Scientist: The target is a universal stress protein from Paraburkholderia: MNPTGGTNIAMTQSGSILVYYDGSPEAKCALERTGKLASSCGKRVHVLVVIDTVSAIASSAGMLSGAAYSVMVGATSVILDEAVLHLTAQGTVPRGHASQGGVVDAITRHAALVDADMIVVGYRRLRGLAKWLSSHPTLDQLVERSAGRTVVAVPVA

The starting design is an 87-residue minibinder: MKYRLIEKVDLSSLKPGSIVKLEMESDDGEKIVVTAQLSVPSTSKEEPIYEFQNAIVRYKSDGKEEKIGILSVLEKNGEQIGQLWEQ

The predicted pose of the binder on its target:
């Protein structure tokens, strides 16, 4: 933790960076880009991981057992630690947060709470049948609900 | 809309499932009491965020209650700032 001397923005400019992380290859690319952006602009970084209960309930016929939830919590803690270590290795001092529910809802709530002006997410192009079967336009929803914030979609390398 | 806790509360001792009753005030002076349940543990020592589910809001002006869903509280610069989200 760095001291918050005169460089802790007393003339606070609106905006921090909120990066969503789920452990995927594209999300790792998003972390890398976030670290570079934060280094160049001096903005605070918030990392958000989400216990995606909406997807879990949808895939389990409307039920989510306490044991399954506990496994999801543990997995989420592990990937949050990964993200914090990644950004720390890049010289960034991130603030890590966990949430639950729908991913877009969680991102939207946290972006508002931390006054983020930039939301960073990983992106992976779906092809063929997988594209057709996907009914989750998460990026489109995120942009629509961004409330004027910049959305940065970082493709998998 | 952001609400601030009227009195500072130690949220760091809470475990998931803990039920809290928080008095809060908006920038325009609206006073509410929120009863909610902590859903995920905080992992950040700096500027932690506490997220609560099953939030029920009582408005002090008329005593009405409303089931809102989610309360998120950020601790920053000695303040505890919350937002309510319907879900």
């Amino acid at each position: 933790m760095n001291p918050t001397g005169g460089t802790n923005i007393a003339m606070t400019q609106s905006g921090s960076i909120l990066v969503y992380y789920d452990g995927s290859p594209e999300a790792k690319c998003a972390l890398e880009r976030t670290g570079k952006l934060a280094s160049s602009c001096g903005k605070r970084v918030h990392v958000l991981v989400v216990i995606d209960t909406v997807s879990a309930i949808a895939s389990s016929a409307g039920m989510l057992s306490g044991a399954a939830y506990s496994v999801m919590v543990g997995a989420t803690s592990v990937i949050l630690d990964e993200a914090v270590l990644h950004l720390t290795a890049q010289g960034t001092v991130p603030r890590g947060h966990a949430s639950q529910g729908g991913v877009v809802d969680a991102i939207t709530r946290h972006a508002a709470l931390v006054d983020a002006d930039m939301i960073v997410v990983g992106y992976r192009r779906l092809r063929g049948l997988a594209k057709w079967l996907s009914s989750h336009p998460t990026l489109d929803q995120l942009v629509e609900r961004s409330a004027g914030r910049t959305v940065v979609a970082v493709p998998v390398a | 809309m952001k609400y601030r806790l009227i009195e500072k509360v130690d949220l760091s001792s809470l475990k998931p499932g803990s039920i809290v009753k928080l008095e809060m005030e908006s920038d325009d002076g609206e006073k509410i009491v929120v009863t909610a349940q902590l859903s995920v543990p905080s992992t950040s020592k700096e500027e932690p965020i506490y997220e609560f589910q099953n939030a029920i809001v009582r408005y002090k002006s008329d005593g009405k209650e409303e089931k809102i869903g989610i309360l998120s509280v950020l601790e920053k610069n000695g303040e505890q700032i919350g937002q309510l989200w319907e879900q």

How does it sit?

Colleague: Every structure and binding effect here is computed rather than measured. The binder lays its strands across the target's H97–Q100 strand and the helix carrying R109, H110, A112 and L113. In a binder loop, E46 and E47 lie against the target's R95, while the binder's K2 forms a salt bridge with the target's D115.

Scientist: Would the I49Q variant be a stronger or a weaker candidate for binding the target?

Colleague: Far weaker, the prediction says. The binder's I49, on strand 4, nestles against the target's H97, H110 and L113. With glutamine, no reliable bound arrangement emerges. A polar amide is probably a poor substitute for hydrocarbon between those rings and the leucine.

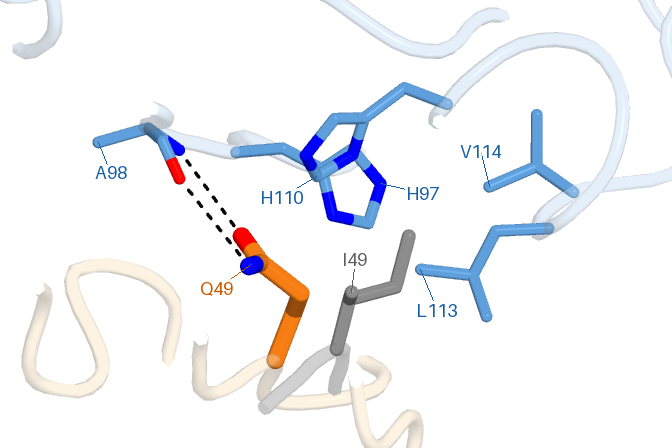
I49Q near the target's H97, H110 and L113, with the old side chain gray, the new one orange and target residues blue. Dashes in these pictures mark polar contacts in a single prediction; the text goes by what most predictions agree on, which may be fewer bonds.

Scientist: Would E51F leave the binder binding any differently from the running best?

Colleague: Yes, far more weakly in the model. The binder's E51, also on strand 4, hydrogen-bonds to the target's S99 and Q100 backbone and forms a salt bridge with R109. Phenylalanine can do none of that, and the variant's placement becomes uncertain.

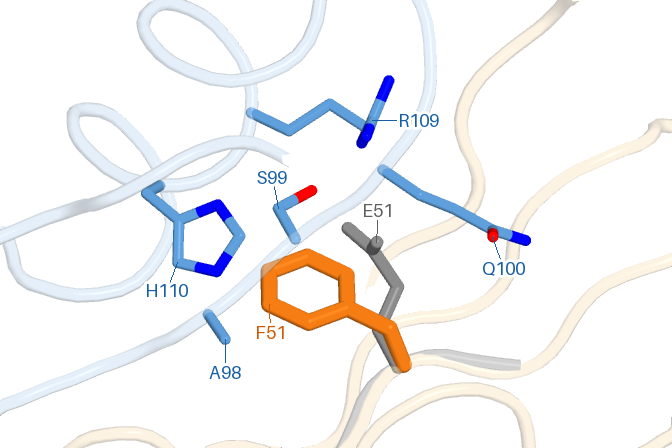
E51F overlaid on the earlier pose, near the target's S99, Q100 and R109.

Scientist: Is E51P enhancing, neutral or detrimental for affinity?

Colleague: Strongly detrimental, as predicted. Again there is no dependable docking. Proline removes the carboxylate that holds the target's S99 and R109, and may also distort the binder's strand.

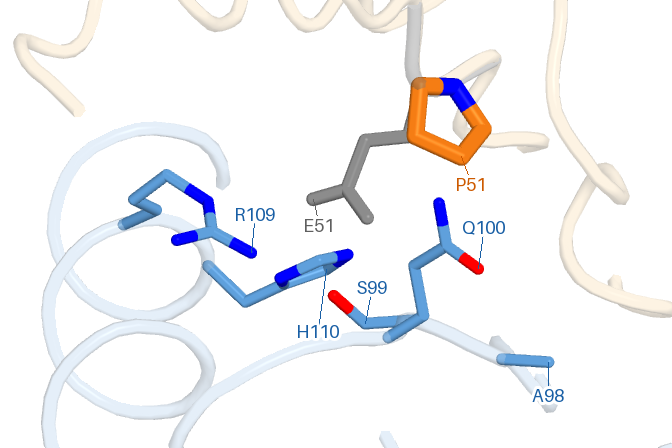
E51P overlaid on the earlier pose, beside the target's S99, Q100 and R109.

Scientist: Which direction does binding move with S39E?

Colleague: Predicted binding stays about flat. The binder's S39, on strand 3, makes a backbone hydrogen bond to the target's Y69 and rests against Q100. Glutamate trades the Y69 bond for one to Q100. The binder's E51 gains the target's H110 but loses its bond to the Q100 backbone, and E46 leaves the target's R95. Gains and losses seem to cancel.

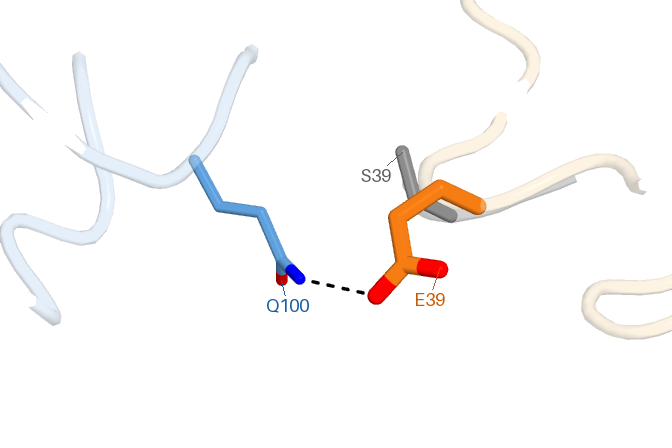
S39E beside the target's Q100.

Scientist: Does S39A make a stronger or a weaker candidate?

Colleague: Stronger, by the prediction, so it becomes the running best. Alanine only grazes the target's Y69 and Q100, and the Y69 bond is gone, so the contacts don't explain the gain. A small nonpolar side chain may simply fit more easily.

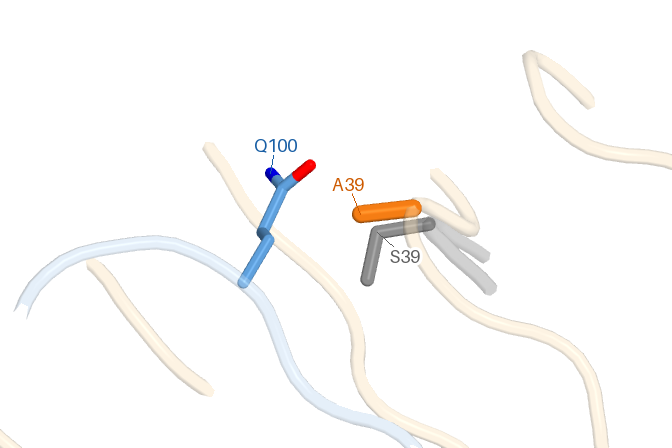
S39A next to the target's Q100.

Scientist: Would A39Y bind any differently from that running best?

Colleague: Yes, more weakly, the model suggests. Tyrosine leans on the target's Q100, but the binder's V40 loses the target's A98, and E51 loses its close fit with S99 and its bond to the Q100 backbone. The ring may push its neighbors out of place. Alanine stays.

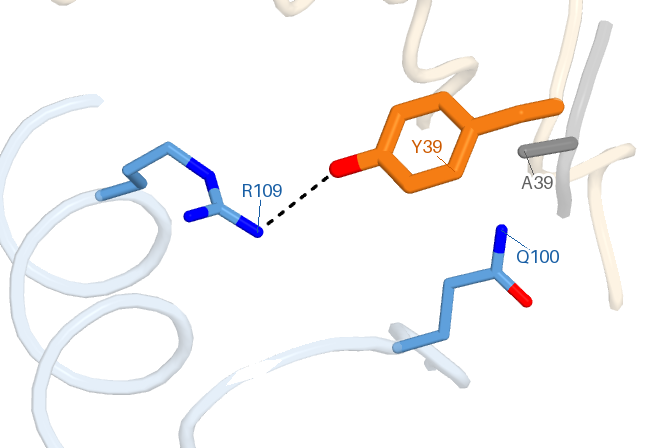
A39Y with the target's Q100 and R109.

Scientist: How would you classify I70D's effect on affinity?

Colleague: Heavily detrimental, as computed. The binder's I70, on strand 5, lies against the target's R109. Aspartate makes a salt bridge there instead, while the binder's E51 and Q83 lose their bonds to the target's backbone. Arginine has a hydrocarbon stem as well as a charged tip, and covering that stem may matter more here.

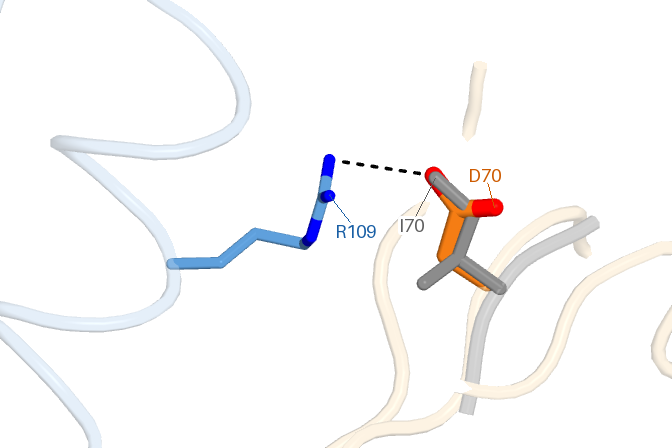
I70D beside the target's R109.

Scientist: Which way does binding go with E47K?

Colleague: Sharply downward in the prediction. In the running best, the binder's loop residue E47 forms a salt bridge with the target's R95. Lysine puts a positive charge beside that arginine, and repulsion is the likely cost. Despite some new contacts elsewhere, the binder's K2 also loses the target's D115, and I49 loses H110.

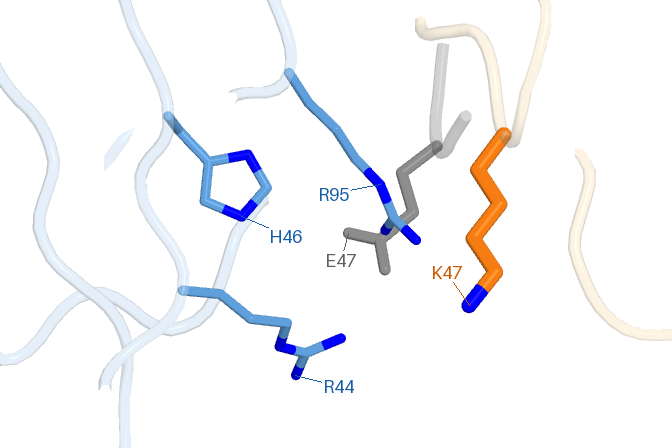
E47K among the target's R44, H46 and R95.

Scientist: Is the I70F variant a stronger or a weaker candidate?

Colleague: Much weaker, the model indicates. Phenylalanine meets the target's Q100 instead of R109, and the binder's W85 loses the target's T108. Being hydrophobic is apparently not enough, and isoleucine's compact, branched shape may matter.

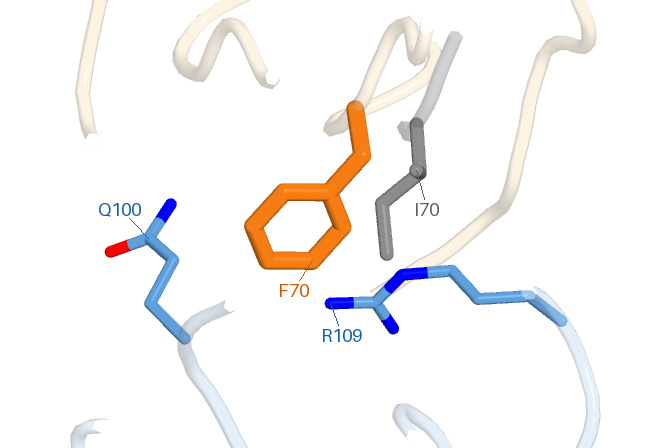
I70F with the target's Q100 and R109.

Scientist: Would I70H bind differently from the running best?

Colleague: Yes, it is predicted to bind far more weakly. Histidine keeps contact with the target's R109, but the binder's E51 loses its bond to the Q100 backbone. A flat, polar ring probably covers the arginine less well than isoleucine does.

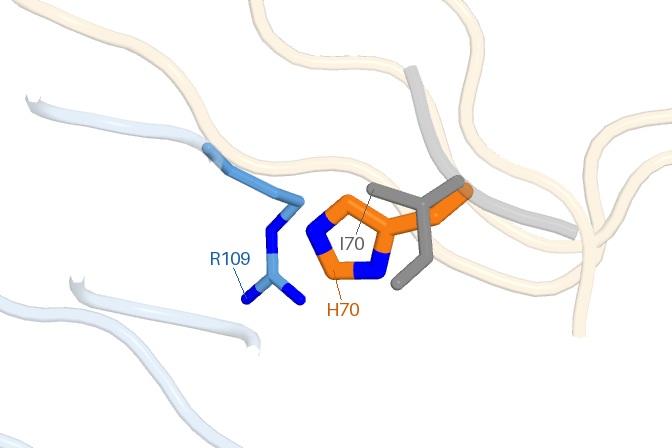
I70H near the target's R109.

Scientist: Enhancing, neutral or detrimental: where does E46G fall?

Colleague: Severely detrimental to modelled affinity. In the running best, the binder's E46 forms a salt bridge from the loop to the target's R95. Glycine makes no lasting contact, and the binder's W85 slips off the target's T108. Both the lost charge and a floppier loop could contribute.

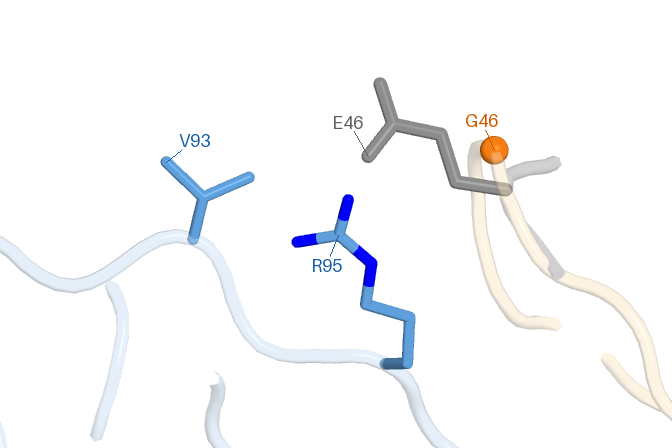
E46G near the target's V93 and R95.

Scientist: In which direction does I70Y take binding?

Colleague: Far downward, according to the calculation. Tyrosine still lies against the target's R109, and the binder's A39 gains contact with Q100, so the contacts don't account for the drop. Like the other rings, it may be the wrong shape.

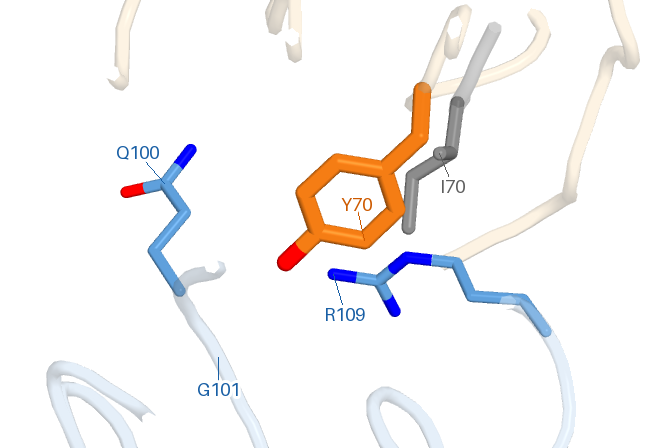
I70Y with the target's Q100, G101 and R109.

Scientist: Would S44N give a stronger or a weaker candidate?

Colleague: A far weaker one, as modelled. The binder's S44, in the loop, only brushes the target's R95 and G96, whereas asparagine settles against R95. That added contact doesn't explain the loss, though the loop's shape might depend on serine.

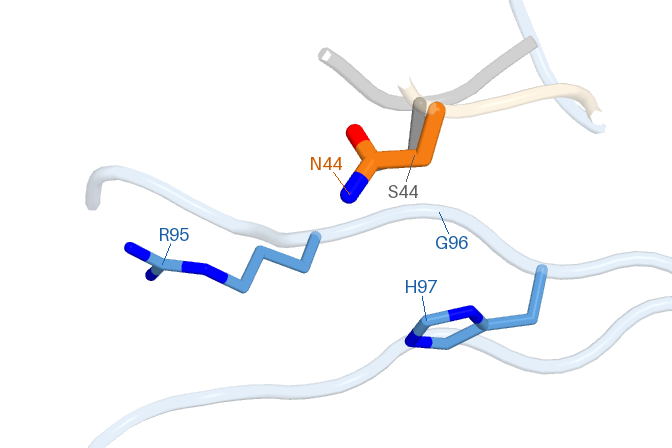
S44N beside the target's R95, G96 and H97.

Scientist: Does E51D alter binding compared with the running best?

Colleague: Yes, predicted binding weakens, though less than with phenylalanine or proline. Aspartate keeps the bond to the target's S99 and the bridge to R109, and adds a bond to H110. It misses the Q100 backbone, however, and the binder's Q53 also loses its bond to Q100. Glutamate's extra reach seems to count.

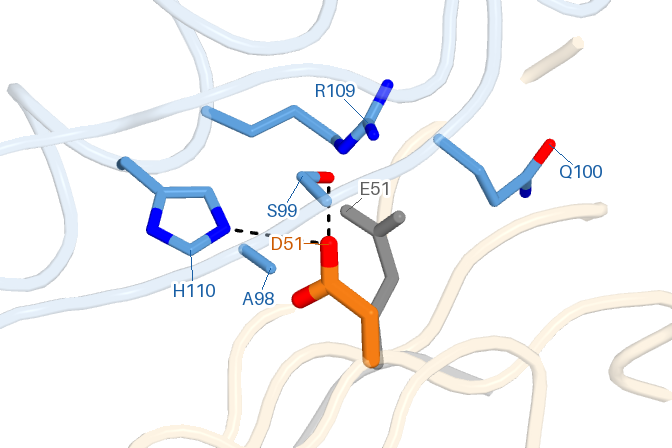
E51D among the target's S99, Q100, R109 and H110.

Scientist: How does E51W classify for interface affinity?

Colleague: As strongly detrimental in the prediction. No trustworthy complex emerges. Tryptophan is bulky and uncharged, which probably suits neither the target's S99 and Q100 nor the positive charge of R109.

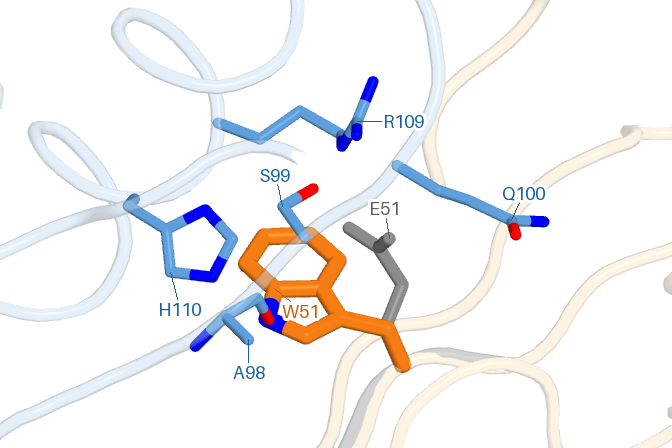
E51W overlaid on the earlier pose, near the target's S99, Q100 and R109.

Scientist: Where does binding move with I70E?

Colleague: Steeply downward, the model says. Glutamate replaces isoleucine's snug contact with a salt bridge to the target's R109, and the binder's E51 gains a bond to H110. As with aspartate, pairing charges apparently cannot make up for the lost nonpolar fit.

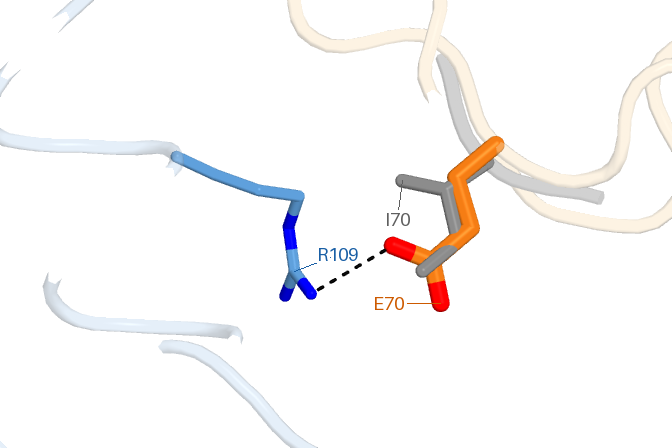
I70E next to the target's R109.

Scientist: Is Q83M a stronger or a weaker candidate?

Colleague: Stronger, in the model, and it joins S39A in the running best. The binder's Q83, on strand 6, rests on the target's A112 and L113 and hydrogen-bonds to the L113 backbone. Methionine gives up the bond but stays against both residues. A flexible nonpolar chain plausibly suits this greasy patch of helix better than an amide.

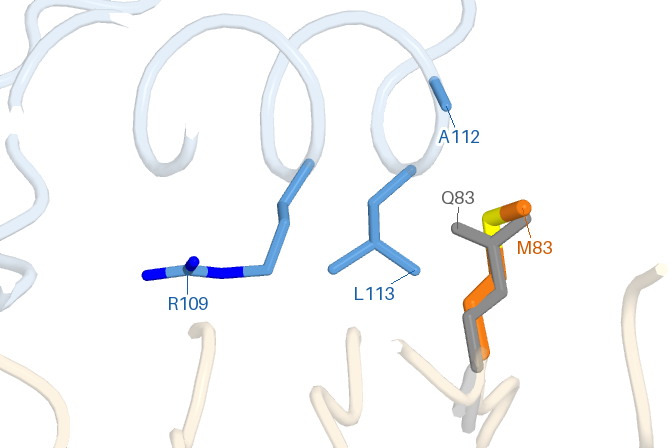
Q83M with the target's R109, A112 and L113.

Scientist: Would E51S bind any differently from this running best?

Colleague: Yes, far more weakly, by the prediction. Serine only skims the target's A98, S99, Q100 and H110, giving up glutamate's hydrogen bonds and its bridge to R109. The binder's A39 and V40 pick up contacts, but these seemingly cannot compensate for a short, uncharged side chain here.

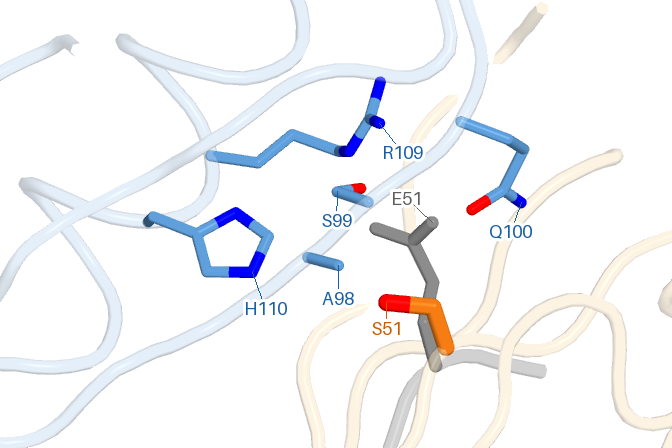
E51S near the target's S99, Q100, R109 and H110.

Scientist: Which design is best overall?

Colleague: S39A+Q83M, which has a confidently modelled interface and is predicted to bind far better than the start: MKYRLIEKVDLSSLKPGSIVKLEMESDDGEKIVVTAQLAVPSTSKEEPIYEFQNAIVRYKSDGKEEKIGILSVLEKNGEQIGMLWEQ

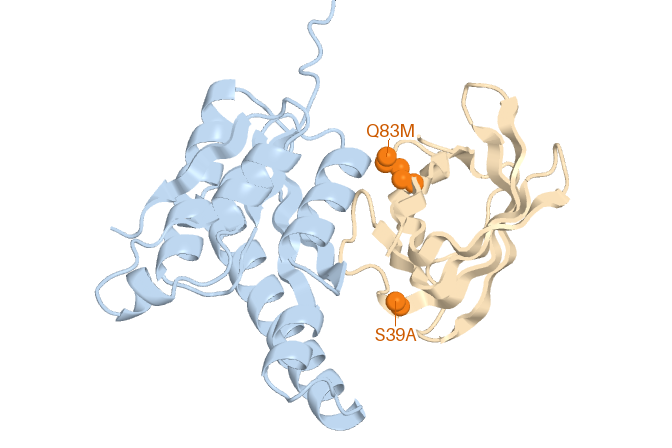
The final complex, with the target pale blue, the binder pale orange and the side chains changed by S39A+Q83M as orange spheres.

Scientist: So what does this target want from a binder?

Colleague: The predictions favor acids at particular spots. The binder's 51 does best as glutamate, long enough to link the target's S99, Q100 backbone and R109. Glutamates at the binder's 46 and 47 suit the target's R95, with E47 also reaching R44 in the final design.

They favor nonpolar side chains along the target's helix: isoleucine at the binder's 49 against H97, H110 and L113, isoleucine at 70 against R109, and methionine at 83 over A112 and L113. The binder's V40, L74 and W85 add nonpolar contact, though no change tests them. Small residues fare best at the binder's 39 and 44, alanine and serine respectively.

On the binder, the predictions argue against a polar amide at 49, anything shorter or uncharged at 51, acids or rings at 70, glycine at 46, positive charge at 47, tyrosine at 39 and asparagine at 44. A new salt bridge or hydrogen bond is no guarantee of better predicted binding, and both retained changes actually give up a hydrogen bond.